Q: The target is a DUF4280 domain-containing protein from Flavobacteriales.

Target sequence: MSQHITDTTQLKCDKGTSPTPLTVTSQSFMSIDGKLQATEEDKQLNTNIKPFGMCSVLRSSCTPAPIKWDNTSDFKIEDKKELLDSSTCQCSVGGQISVVKSAQNFVEE

Starting minibinder: DHRAELIAKNFIKAILNIHRKKGIELEPIFGHEIEDGNIVEVIRFVDKKTGKVLDKLGLLVEKNIMHIKVYRDGKLVQAKEAKL

This is the structural model for those sequences.
């Protein structure tokens, strides 16, 4: 059972060395436990998705190139699909961005 | 408030669609509950074939904040807040 994710949710890249927190900017009114919910539009370089340390494909510092979020929720905020801890985002450099699952939220699907 | 109305419609649509993908047709039944002196709008989602309530959506608007709870099989599965 997948859980909905929010601002500060840790992300990882399978080609990167360090996880980094997601920053939510796609909407500012819907929250879970005081943190804004993430949507499929939270995919901008350095705004929403930050470098994952070193990149094994680039053999240098990560420069995330997010394409789109896949495996999103049927729940929407202003026609933007909400993200789940099972959602993934492809990087055009070649890596796959995914969620580092935490213990528990109160939002499940 | 029209934002609250849109949020409620989107939750209803999503709940119906999630179950429809599993081959389950739901009928939403509107009502109210009193919780700690507050009137909570409640939508019960009844499986048309079995008559069982599979999901319940609770909506409470308090000042400028909409509190949203979703229950499945009696268990709280979502609790969200929306600034209106």
């Amino acid at each position: 059972m997948s859980q909905h994710i929010t601002d500060t949710t840790q992300l990882k890249c399978d080609k990167g060395t360090s996880p980094t927190p997601l920053t939510v900017t796609s909407q500012s009114f819907m929250s879970i436990d005081g943190k804004l919910q993430a949507t499929e539009e939270d995919k901008q370089l350095n705004t929403n998705i930050k470098p994952f340390g070193m990149c094994s494909v680039l053999r240098s510092s990560c420069t995330p190139a997010p394409i789109k979020w896949d495996n999103t929720s049927d729940f929407k905020i202003e026609d933007k699909k909400e993200l789940l801890d099972s959602s993934t985002c492809q990087c055009s450099v070649g890596g796959q961005i995914s969620v580092v699952k935490s213990a528990q939220n109160f939002v499940e699907e | 408030d029209h934002r609250a109305e849109l949020i409620a419609k989107n939750f209803i649509k999503a709940i119906l669609n999630i179950h429809r993908k599993k081959g389950i047709e739901l009928e939403p039944i509107f009502g109210h509950e009193i919780e700690d002196g507050n009137i909570v709008e409640v939508i019960r989602f009844v499986d048309k074939k079995t008559g069982k309530v599979l999901d319940k959506l609770g909506l409470l608007v308090e000042k400028n904040i909409m509190h949203i709870k979703v229950y499945r099989d009696g268990k709280l599965v979502q609790a969200k807040e929306a600034k209106l």

A: All structures and effects on binding here are a model's predictions, presumably reasonable but not measured.

Q: The first round puts leucine in place of Asn10 in the binder's first helix and isoleucine in place of Ala79 in its fifth strand. What happens?

A: The pair is predicted to impair binding, so the start remains the running best. Asn10 originally grazes target Lys76, and Ala79 brushes target Ile32, Phe106 and Val107. The variant cannot be placed reliably on the target, so contacts offer no explanation.

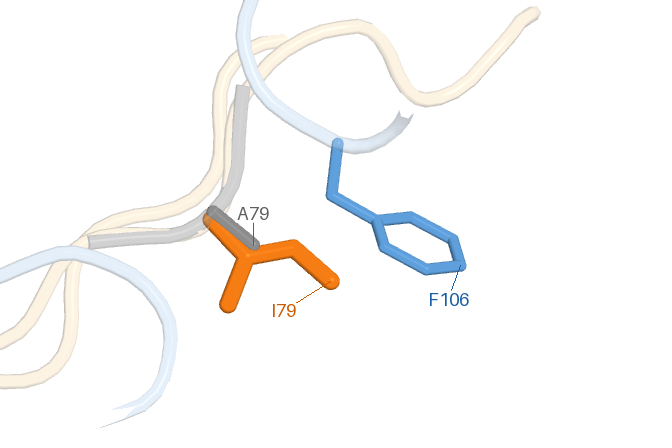
Isoleucine in place of Ala79 near target Phe106, with the old side chain gray, the new one orange and the target's residues blue. The close-ups each come from a single predicted structure, whose polar contacts are dashed; the text counts only contacts that most of the models share.

Q: What about arginine in place of Leu6 and aspartate in place of Asn10, both in the helix?

A: This outperforms the start in silico and becomes the running best. Neither residue at position 6 holds a lasting target contact, and Asp10 only skims target Lys76 and Glu78. A negative charge near that lysine might help, but the contacts leave the gain largely unexplained.

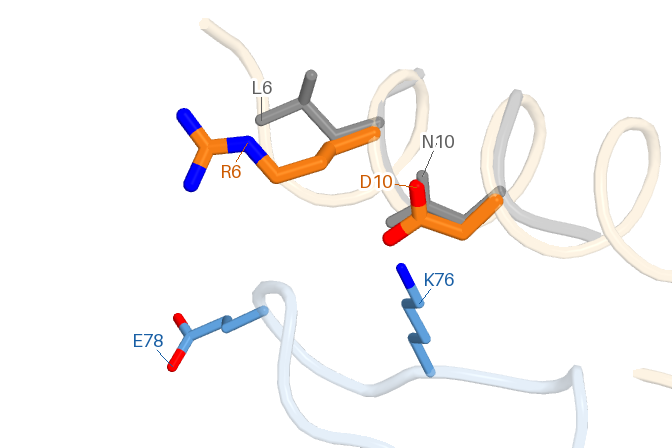
Arginine in place of Leu6 and aspartate in place of Asn10, with target Lys76 and Glu78.

Q: In the fifth strand, how do glutamine in place of Lys80 and isoleucine in place of Glu81 fare?

A: They score far below the running best. Gln80 keeps the hydrogen bond to target Gln37 but loses lysine's salt bridge with target Glu82 and its packing against Met30 and Val107. Position 81 retains its backbone hydrogen bond to target Ser31, and binder Arg3 gains a salt bridge with target Glu78. Either mutation could be responsible.

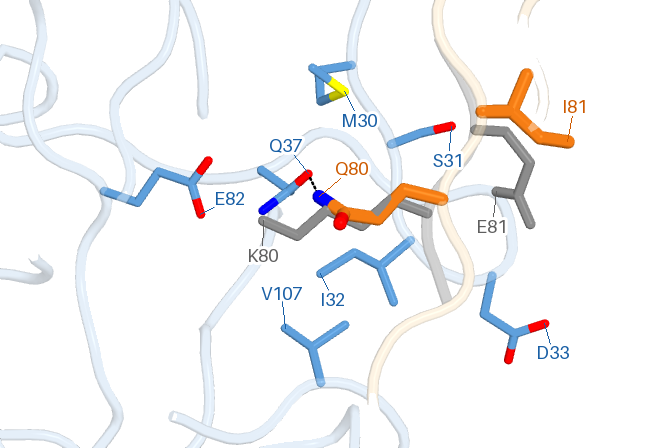
Glutamine in place of Lys80 and isoleucine in place of Glu81, with target Ser31, Gln37 and Glu82.

Q: And threonine in place of Val77 with arginine in place of Lys83, along the same strand?

A: The combination is computed to be favorable, and both are kept. Arg83 preserves the backbone pairing with target Phe29, trading packing against it for a hydrogen bond to the backbone of target Ser28. That bond may help, though other contacts disappear: position 77's backbone bond to target Glu108, binder Asn17's hydrogen bond to target Asp74, and binder Gln78's packing against target Val107.

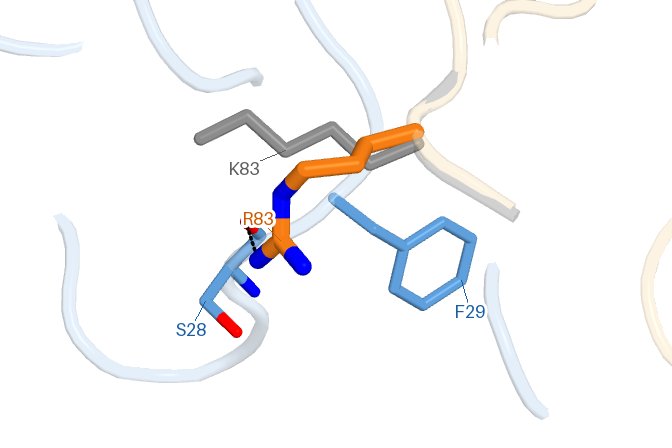
Arginine in place of Lys83, with target Ser28 and Phe29.

Q: What comes of methionine in place of Phe11 in the helix and tryptophan in place of Ala82 in the strand?

A: They are predicted to be strongly deleterious. Met11 still lies against target Phe75. Where alanine meets only target Met30, Trp82 also reaches Phe29, Ile77 and Glu78, but binder Arg3 and Ile7 lose their packing on the target's Phe29 and Met30 patch. The bulky indole may be wedging the helix away.

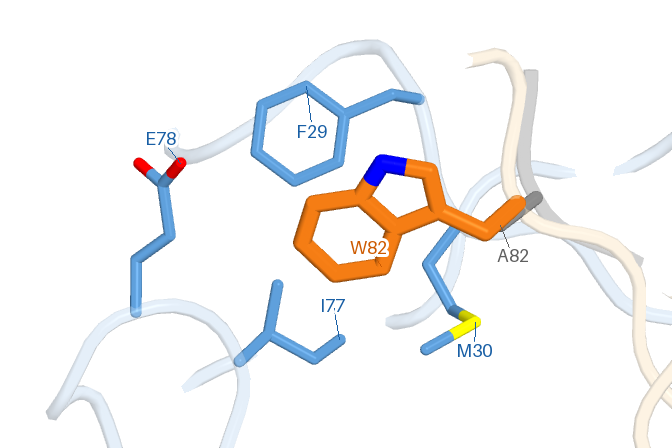
Tryptophan in place of Ala82, with target Phe29, Met30, Ile77 and Glu78.

Q: Suppose the binder has tyrosine in place of Ile18 and glycine in place of Ala79?

A: It underperforms in silico by a wide margin. Ile18, in the helix, rests against target Asp74 and Phe75, whereas tyrosine merely grazes Asp74. Position 79 brushes target Ile32 either way. Lost packing is a plausible cause, though flexible glycine could also loosen the strand.

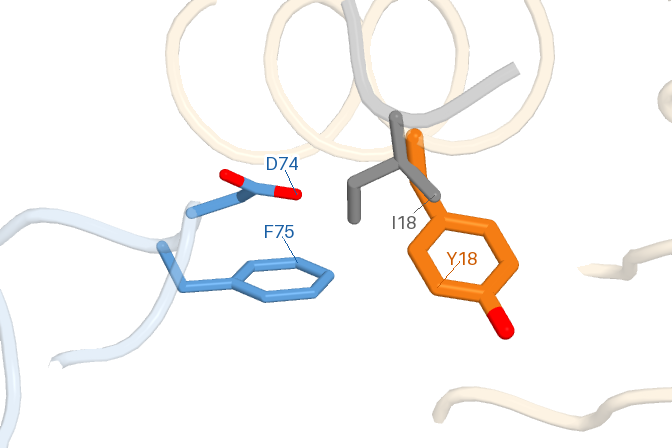
Tyrosine in place of Ile18, with target Asp74 and Phe75.

Q: How does the strand take proline in place of Ala79 and alanine in place of Glu81?

A: The result is computed to be unfavorable. Pro79 swaps a glancing contact with target Ile32 for packing against Phe106, and Ala81 keeps the backbone bond to target Ser31. Proline lacks an amide hydrogen and often distorts strands, which may matter, as may losing glutamate.

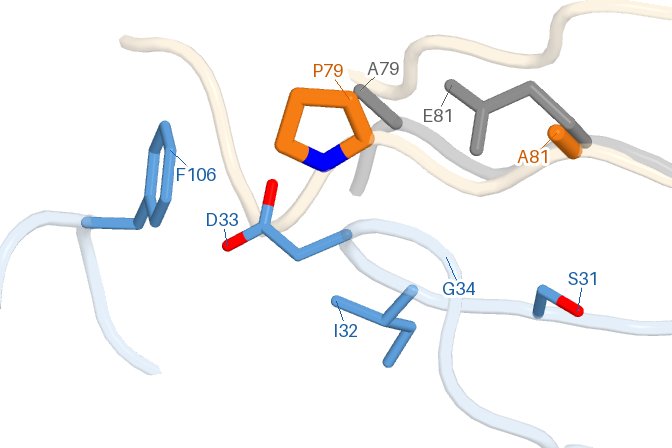
Proline in place of Ala79 and alanine in place of Glu81, with target Ser31, Ile32 and Phe106.

Q: What about glutamate in place of Lys21 in the helix, with methionine in place of Glu81?

A: This scores below the running best. Lys21 forms a salt bridge with target Asp74, and glutamate sets a negative charge beside that same carboxylate, so repulsion is a likely contributor. Met81 keeps the backbone pairing with target Ser31 and adds a hydrogen bond to it.

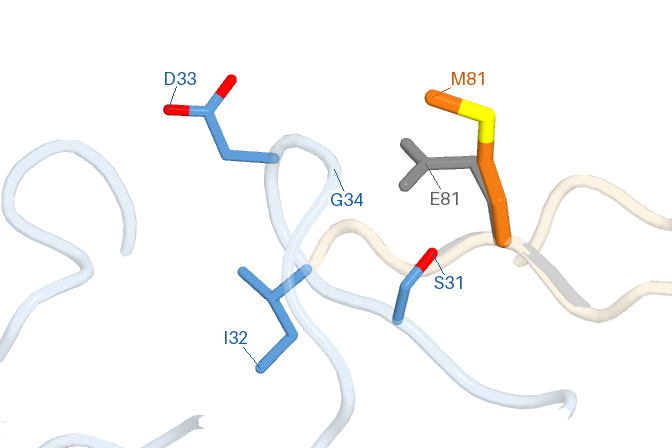
Methionine in place of Glu81, with target Ser31 through Gly34.

Q: And tyrosine in place of Ile7 in the helix, with valine in place of Glu81?

A: Together they are predicted to impair binding. Ile7 nestles against target Phe29 and Met30, while tyrosine gives up Phe29 and hydrogen-bonds to target Glu78. Val81 keeps its backbone bond. New contacts from binder Arg3 to target Glu78, and from binder Ala14 and Asn17 to target Asp74, apparently do not compensate.

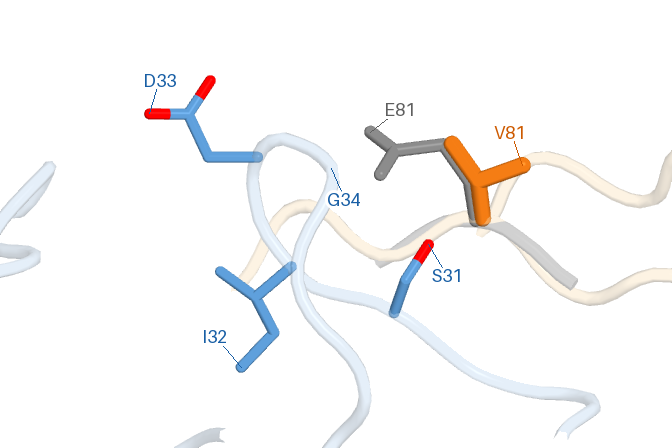
Valine in place of Glu81, with target Ser31 through Gly34.

Q: Within the helix, what do alanine in place of Phe11 and tryptophan in place of Ala14 do?

A: They underperform in silico. Trp14 adds target Asp74 to that position's contact with Phe75, but Ala11 hardly reaches Phe75, and binder Ile15 and Ile18 lose their hold on it. Although binder Lys80 now meets the ring, one large side chain seems a poor substitute for a fitted hydrophobic face.

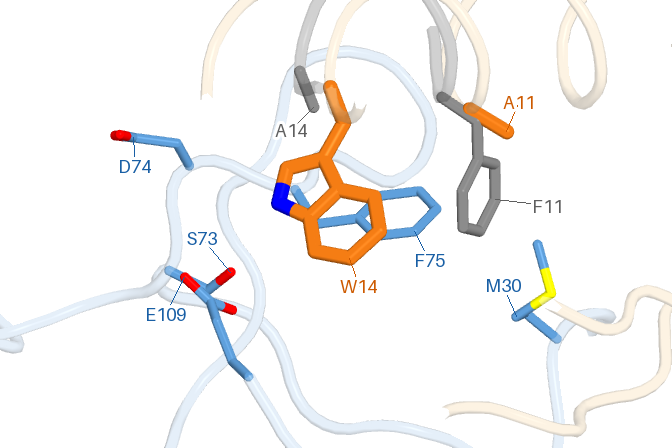
Alanine in place of Phe11 and tryptophan in place of Ala14, with target Asp74 and Phe75.

Q: The next round has asparagine in place of His19 in the helix and arginine in place of Lys80. How does it compare?

A: It is predicted to be neutral, and the running best stands. Position 19 has no stable target contact in either form. Arg80 retains lysine's bonds to target Gln37 and Glu82 while exchanging packing on Ile32 for Val107. Added contacts, including a salt bridge from binder Arg6 to target Asp79, bring no clear benefit.

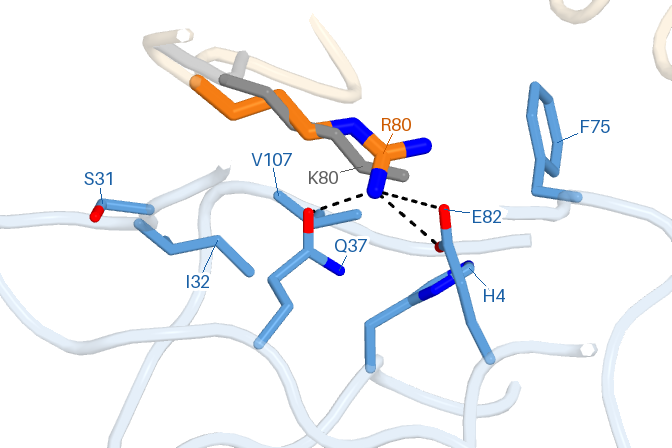
Arginine in place of Lys80, with target Gln37, Glu82 and Val107.

Q: What happens with asparagine in place of Ile18 in the helix and tyrosine in place of Glu81 in the strand?

A: The variant scores far below the running best. Beforehand, Ile18 lies against target Asp74 and Phe75, and Glu81 pairs with the backbone of target Ser31. Afterward, no dependable binding arrangement emerges, so there are no new contacts to compare. A small polar amide is probably a poor partner for the Phe75 ring, but the tyrosine may contribute too.

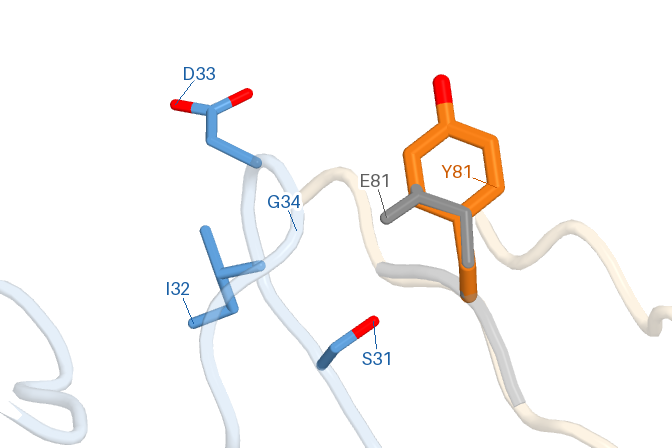
Tyrosine in place of Glu81, with target Ser31 through Gly34.

Q: What about glutamate in place of both Asp10 and Lys13 in the helix?

A: These mutations are predicted to improve binding and are carried forward. Where aspartate only skims the target, Glu10 packs against target Glu78 and hydrogen-bonds to the backbone of Glu78 and Asp79. Its extra methylene probably supplies the reach. Position 13 stays off the interface. Binder Thr77 also pairs with target Glu108, and binder Gln78 and Lys80 regain target Val107.

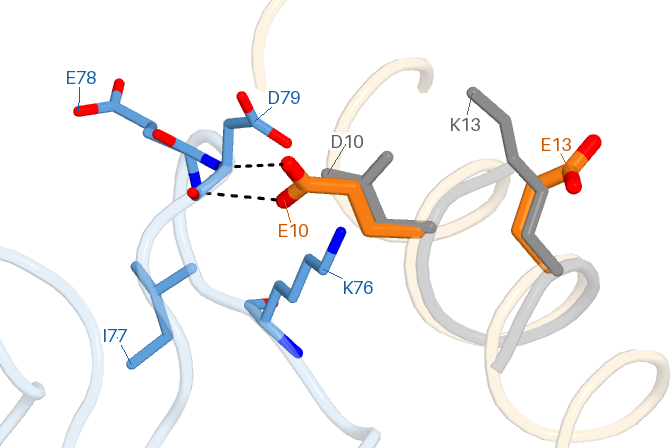
Glutamate in place of both Asp10 and Lys13, with target Lys76 through Asp79.

Q: Back on the strand, how do tryptophan in place of Gln78 and isoleucine in place of Arg83 fare?

A: They are computed to be highly unfavorable. Trp78 keeps glutamine's contact with target Phe75 but loses Val107, while Ile83 retains the backbone bond to target Phe29 and adds packing there. Nearby, binder Thr77 loses its pairing with target Glu108, and binder Lys80 leaves target Val107 while gaining a hydrogen bond to His4. The indole may be pushing the target's C-terminal stretch away from the strand.

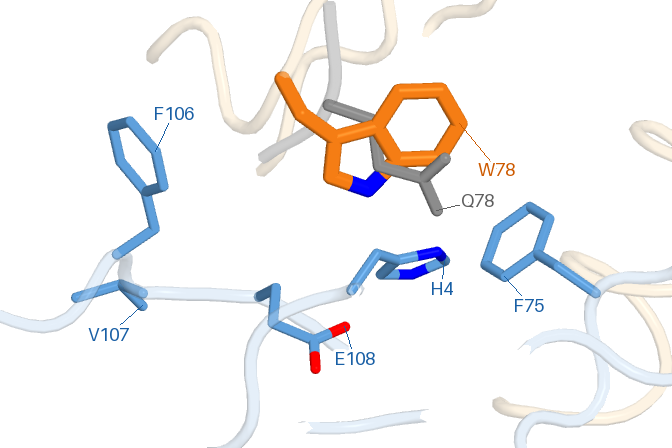
Tryptophan in place of Gln78, with target Phe75, Val107 and Glu108.

Q: And aspartate in place of Ile39, in the second strand, with arginine in place of Lys80?

A: This scores about level with the running best, which stays unchanged. Neither residue at position 39 makes lasting contact with the target. Arg80 gives up target Met30 but keeps lysine's other contacts, including the bonds to Gln37 and Glu82, as might be expected of another long, positive side chain.

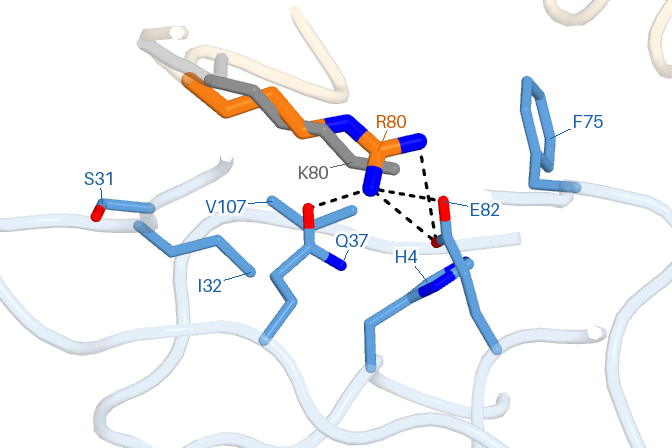
Arginine in place of Lys80, with target Ile32, Gln37, Glu82 and Val107.

Q: What comes of leucine in place of Gln78 and asparagine in place of Lys80?

A: The pair is predicted to be neutral and is not kept. Leu78 stays against target Phe75 but loses Val107. Asn80 retains only the hydrogen bond to target Gln37, giving up lysine's packing and its salt bridge with Glu82. Unless leucine compensates, that bridge seems dispensable, which casts suspicion on binder Ile81 in the earlier round with Gln80.

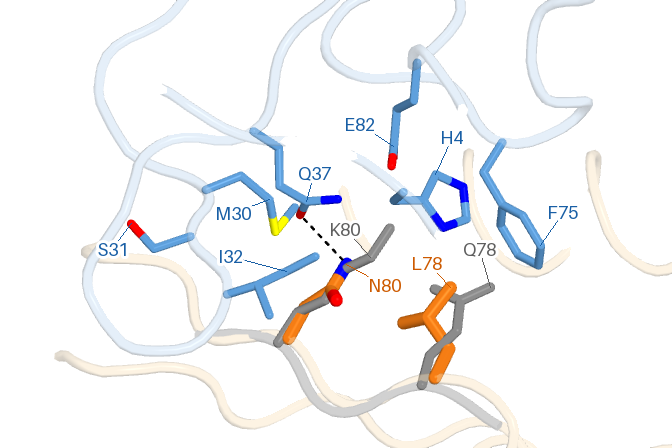
Leucine in place of Gln78 and asparagine in place of Lys80, with target Gln37, Phe75 and Glu82.

Q: How about aspartate in place of Glu10, together with arginine in place of Lys80?

A: That underperforms the running best in silico. Asp10 loses the hydrogen bonds to the backbone of target Glu78 and Asp79 and only grazes Lys76 and Glu78. Arg80 again keeps all of lysine's contacts except target Met30, and new bonds from binder Arg6, Gln78 and Ala79 do not rescue the variant. Since both other rounds with Arg80 come out neutral, the shorter acid is the likelier cause.

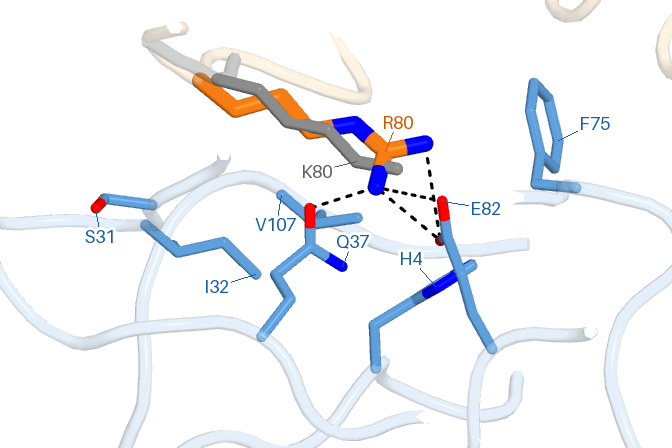
Arginine in place of Lys80, with target Gln37, Glu82 and Val107.

Q: Which design is the best overall?

A: It is the one from the round introducing Glu10 and Glu13, which also carries Arg6, Thr77 and Arg83. It scores far above the start, and its interface is predicted with confidence.

Final minibinder: DHRAERIAKEFIEAILNIHRKKGIELEPIFGHEIEDGNIVEVIRFVDKKTGKVLDKLGLLVEKNIMHIKVYRDGKLTQAKEARL

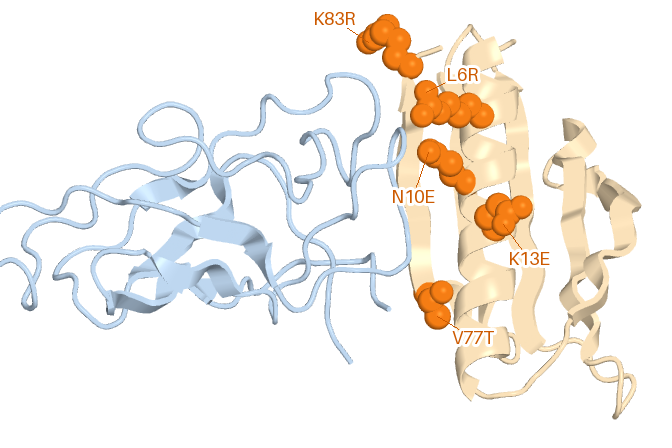
The whole final complex, with the target pale blue, the binder pale orange and the side chains that differ from the start as orange spheres.

Q: What does this target want from a binder?

A: The predictions favor a helix and a strand laid against the target's loops. On the helix, they favor Ile7 against target Phe29 and Met30, and a hydrophobic face of Phe11, small Ala14, Ile15 and Ile18 around target Phe75. Glutamate at position 10 reaches the backbone of target Glu78 and Asp79, and a positive Lys21 suits target Asp74.

On the strand, binder positions 77, 81 and 83 pair with the backbone of target Glu108, Ser31 and Phe29. Position 80 appears to need a hydrogen-bonding partner for target Gln37, though not necessarily a charged one, while a medium side chain at 78 and alanine at 79 and 82 fit well.

The predictions disfavor bulky aromatics at binder positions 7, 14, 18, 78 and 82, an acid at 21, and every replacement tried for Glu81, although its contacts do not explain why. Each of these comes paired with another mutation, so the individual preferences remain inferences.